Tuning a minibinder against a bacterial nuclease-associated protein

The surface covered by the binder was a stretch of β-strands and neighboring helices, where aromatic and aliphatic side chains lay beside a rim of charged ones. It belonged to a bacterial Nuclease-associated modular DNA-binding 1 domain-containing protein.

Target sequence: MQMQLPIFPNTTRLINSSVGIFEKDDLVYYLHNGSPIHCHDKNDLNSYRYITADLVVSGLCRPSEIAKTFGVSNRNIQRYAKALREKGASWFFSREENRGRAHKITDDVLKDAQQMIDDFYSVRDVARLLSVTEGALRYHIKKGNIKKKWKL

The starting design, a helical minibinder of 70 residues: GDDEILELAQIAGEFYIQALDKEDLIKMYFKPIKKLYKKVSPEQRKEFKKFVKEEGKGKTFKDLFKELDN

The binder met this surface with its first two helices and the loop between them. Each candidate was made from the current lead, the best design up to that point, and compared with it. All structures and changes in binding came from computation, not experiment.

The first candidate, Y29I, was strongly disfavored by the calculation. In the binder's second helix, Y29 had hydrogen-bonded to target H38 and rested against C39. Isoleucine has neither the hydroxyl nor the reach of tyrosine, which may be why this candidate could not be placed reliably on the target.

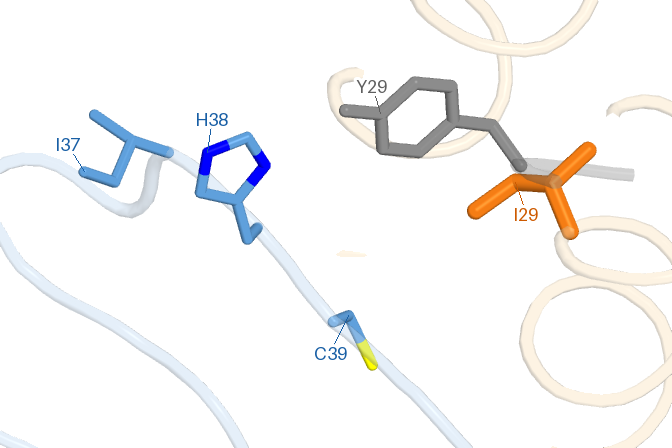
Y29I beside target I37, H38 and C39, with the old side chain in gray, the new one in orange and target residues in blue. Each close-up shows one of several predicted models, with close polar atoms joined by dashes; a bond that most other predictions lack is treated as absent in the text.

The calculation disfavored the pair Q18R and V52A, in the first and third helices. Neither original residue had touched the target consistently, and the new complex was uncertain, so contacts offered no explanation.

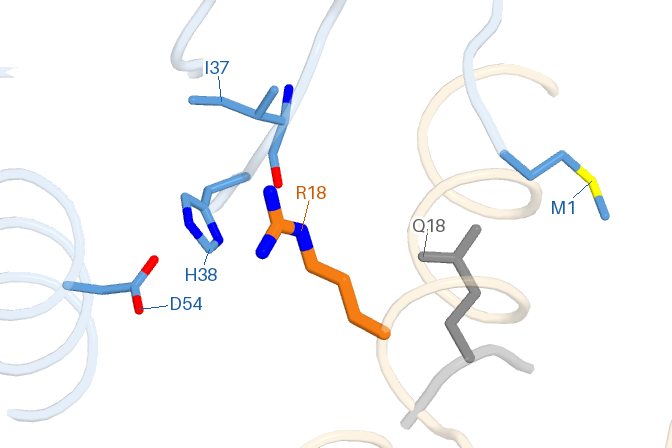
Q18R, overlaid on the earlier pose, with target M1, I37, H38 and D54.

I11L with F15N, both in the first helix, was also disfavored. Binder I11 had lain against target M3, L5 and P36, and binder F15 had covered the target strand from P36 to C39. No dependable pose emerged. A polar asparagine probably suited this largely nonpolar patch poorly, although I11L may have contributed.

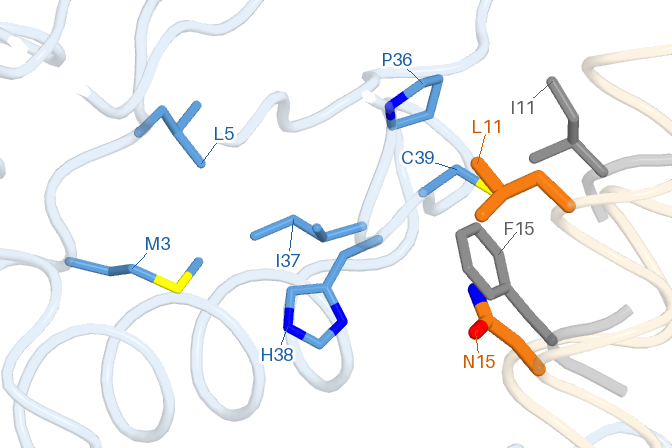
F15N and I11L with target M3, L5 and P36 through C39.

K39H, in the second helix, was heavily disfavored. The lysine had formed a salt bridge with target D25, which a shorter, mostly neutral histidine would struggle to keep. The new complex was too uncertain to confirm that explanation.

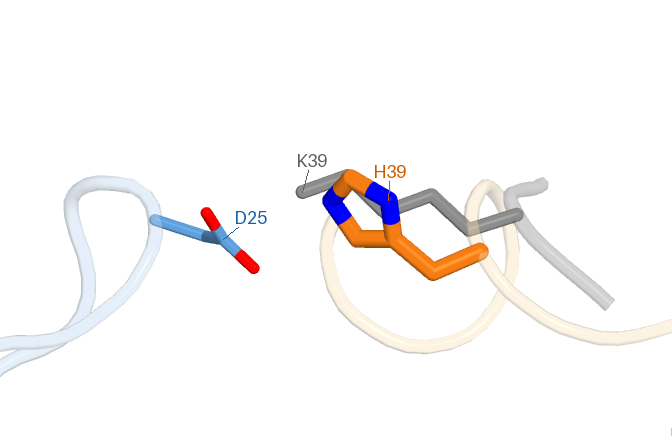
K39H with target D25.

The calculation strongly favored F15L combined with P32V, and this candidate became the current lead. Binder L15 still covered target I37, H38 and C39, though no longer P36, while binder V32 kept proline's contacts with target L27, C39 and H40. Binder L8 gained contact with target F22 and a backbone hydrogen bond to target Y29, which binder I11 now also reached. Binder M28 and K31 lost packing against target Y50 and D41, respectively. A smaller side chain at 15 or a second helix freed of proline may have improved the seating, but the two effects could not be separated.

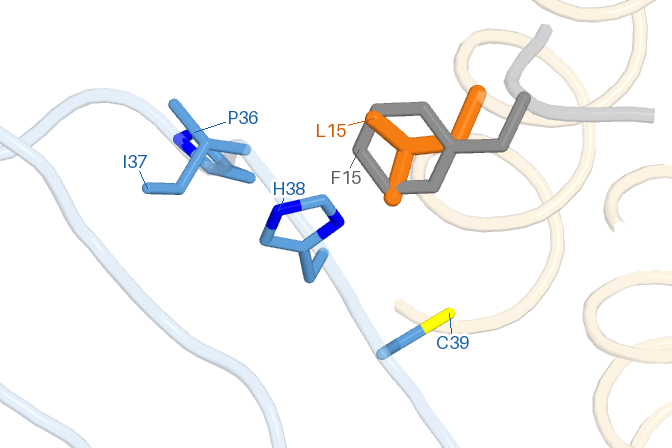
F15L with target P36, I37, H38 and C39.

E7M and E14M together were strongly disfavored. Neither first-helix glutamate had held a stable contact. Binder M7 now lay against target Y29, P36, H38 and C39, and M14 grazed target I37, but the binder shifted and its L8 lost target F22 and Y29. The new contacts apparently displaced better ones.

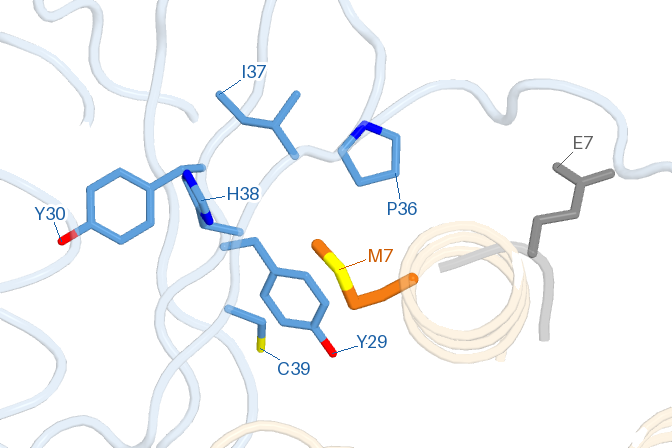
E7M, with the old binder overlaid on the new pose, near target Y29, Y30 and P36 through C39.

Q10M with Q18R was favored, and both first-helix substitutions were carried forward. Binder M10 made no lasting contact and R18 only brushed target P36. Meanwhile binder K31 lost a salt bridge to target E96, and binder K35 its contact with target L27. These changes did not account for the gain.

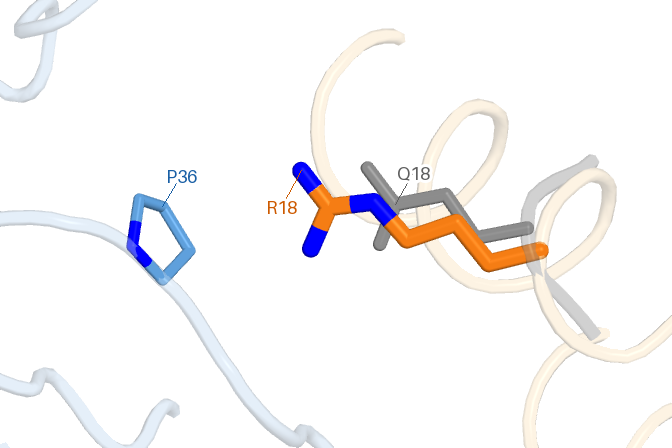
Q18R with target P36.

Next came L25P, which the calculation favored and which joined the current lead. In the loop between the first two helices, proline kept leucine's contacts with target Y50 and F93 and added A89. Binder K31 gained packing against target D44, while binder D24 lost it against target F93. Proline restricts the backbone, so it may have steadied the loop in a shape suited to this aromatic patch.

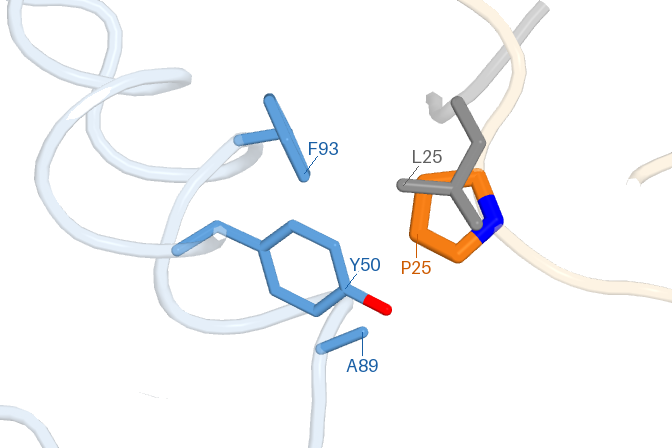
L25P with target Y50, A89 and F93.

T60D made little difference to the calculation and was not kept. This binder loop position lay away from the target with either side chain.

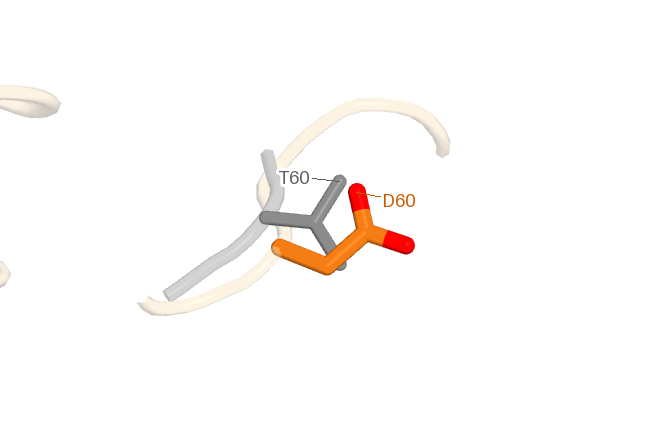
T60D, with no target residue close enough to be drawn.

The candidate carrying K22R and V32P was disfavored. Binder position 22, in the first helix, stayed out of the interface, and the restored proline touched the same target residues as valine. However, target Y29 lost its hydrogen bond with binder L8 and its contact with binder I11. Both had appeared in the candidate that introduced valine, suggesting that position 32 influenced how the first helix sat.

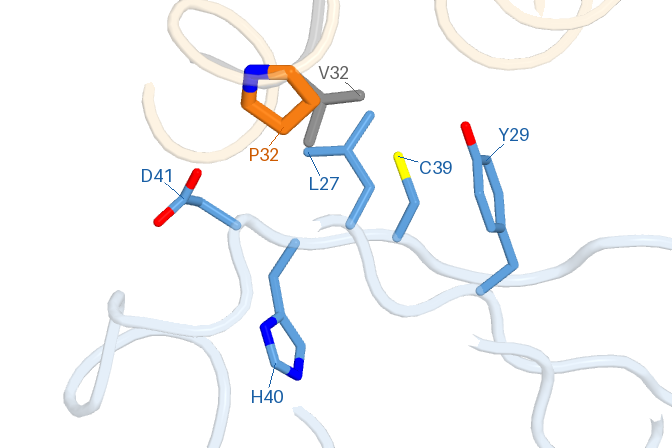
V32P with target L27, Y29, C39, H40 and D41.

The calculation strongly disfavored E7M paired with D21I. Binder position 21, in the first helix, engaged the target neither before nor after. Binder E7 had only skimmed target I7, whereas M7 settled against target Y29, P36 and C39. Again the binder shifted and its L8 lost target Y29, making the shared E7M the likely cause, though it was never tried alone.

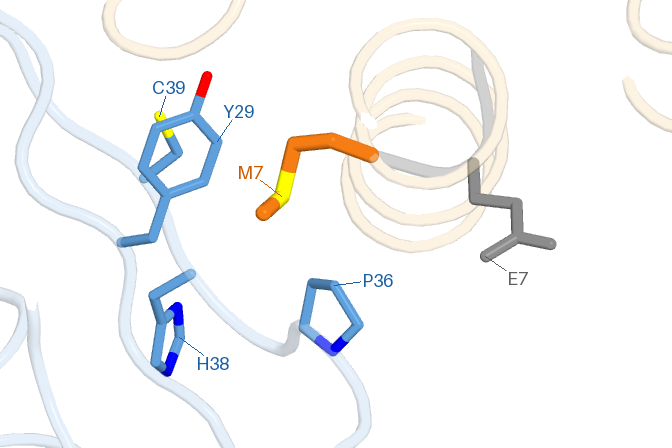
E7M, with the old binder overlaid on the new pose, near target Y29, P36, H38 and C39.

A12M with L15F was likewise disfavored by a wide margin. Binder A12 had sat just within reach of target Y29 and C39, a helical turn from where binder L15 covered target I37 through C39. Enlarging both plausibly crowded the interface, but the model gave no trustworthy arrangement to inspect.

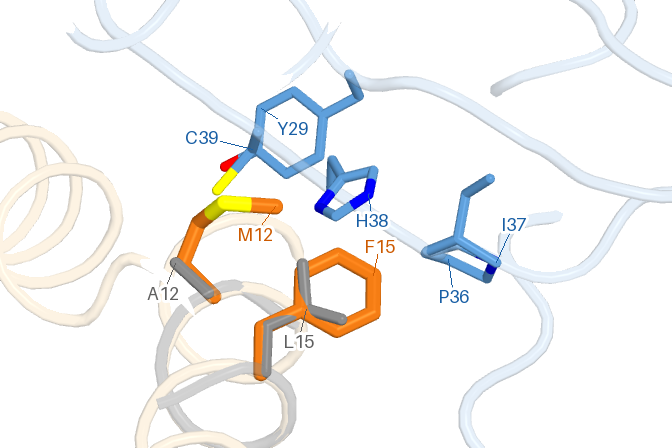
L15F and A12M, overlaid on the earlier pose, with target Y29 and P36 through C39.

The calculation was indifferent to A9M with E14M, so the current lead stood. Binder M9 grazed target Y29 as alanine had, and binder M14 reached target M3. A contact so near the end of the target chain may have been too peripheral to matter.

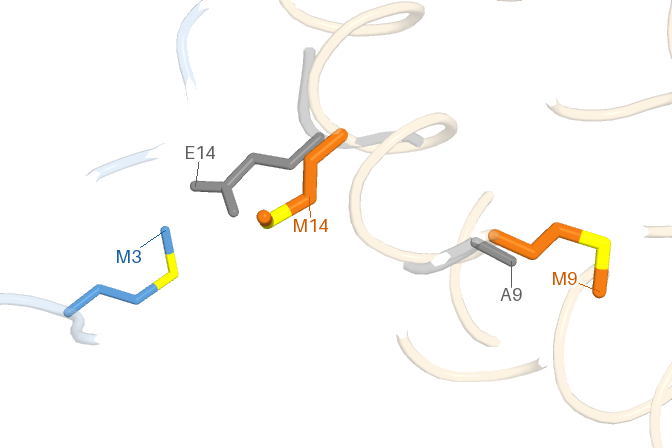
E14M and A9M with target M3.

E14M with F30M also came out about level and was set aside. Binder M14 now touched target M1, again with no predicted benefit for the pair, while position 30 in the second helix stayed clear of the target.

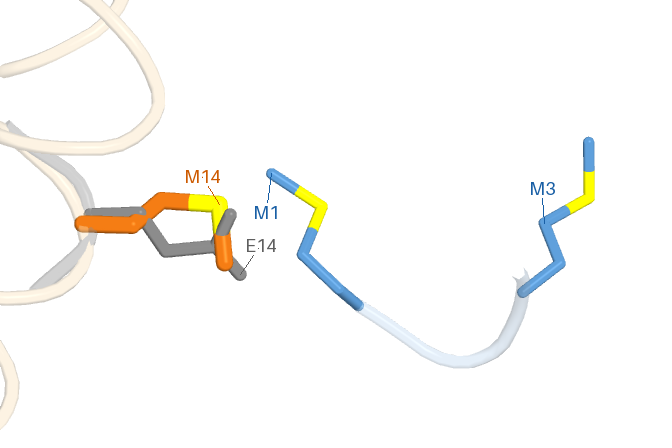
E14M with target M1 and M3.

E4Q, near the start of the first helix, was disfavored by the calculation. Glutamine still lay against target K24 but could not form glutamate's salt bridge. Because the two side chains are nearly the same size, the lost charge was the likeliest cause.

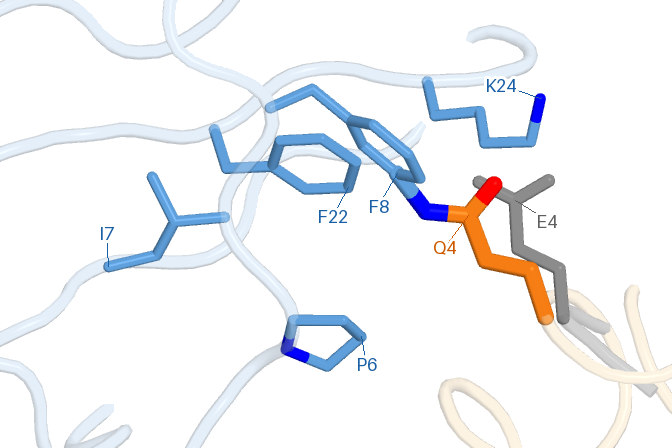
E4Q with target P6, I7, F8, F22 and K24.

K66E left predicted binding essentially unchanged and was not retained. The charge reversal fell in the fourth helix, where neither residue engaged the target.

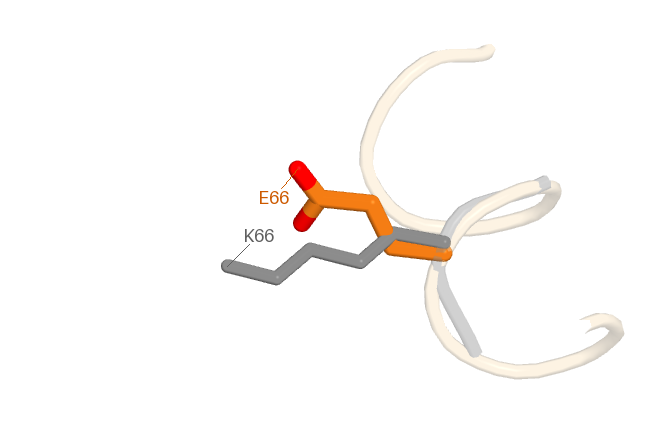
K66E, with no target residue near enough to be shown.

F30M alone was neither favored nor disfavored, and the current lead stayed in place. Neither side chain made a lasting target contact, just as when the substitution accompanied E14M.

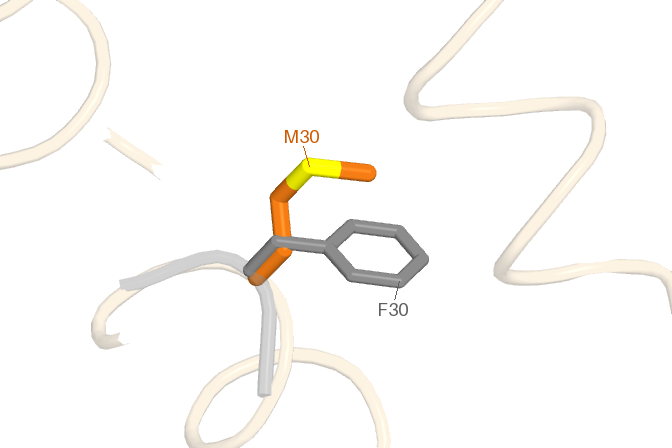
F30M, with no target residue within drawing range.

The best design overall carried Q10M, F15L, Q18R, L25P and P32V. The calculation strongly favored it over the starting design and modelled its interface with confidence.

Final sequence: GDDEILELAMIAGELYIRALDKEDPIKMYFKVIKKLYKKVSPEQRKEFKKFVKEEGKGKTFKDLFKELDN

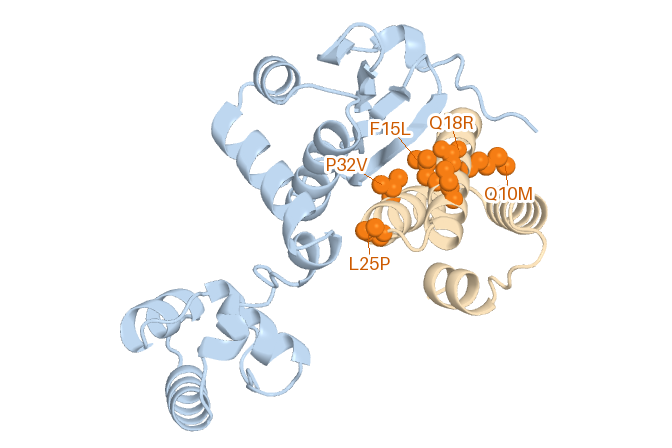
The whole final complex, with the target in pale blue, the binder in pale orange and the side chains that differ from the start as orange spheres.

Against this target, the predictions favored moderately sized aliphatic side chains over the strands: binder L8 and I11 around target Y29, binder L15 along target I37 through C39, and binder V32 and L36 against target L27. On the target's helices, they favored a loop proline at binder position 25 against Y50, A89 and F93, with binder M28 alongside. The preferred polar anchors were a tyrosine at binder position 29, hydrogen-bonded to target H38, and a glutamate at position 4, paired with target K24. Binder K31 and K35 matched target D44 and D41, and lysine was preferred to histidine at binder position 39.

The predictions argued against giving up those anchors. On the less direct evidence of paired substitutions, they also argued against methionine at binder position 7, bulk at 12, asparagine or phenylalanine at 15, and proline at 32. Added contacts at the fringe brought no computed gain, and added contacts at the center were disfavored when the first helix lost its hydrogen bond to target Y29.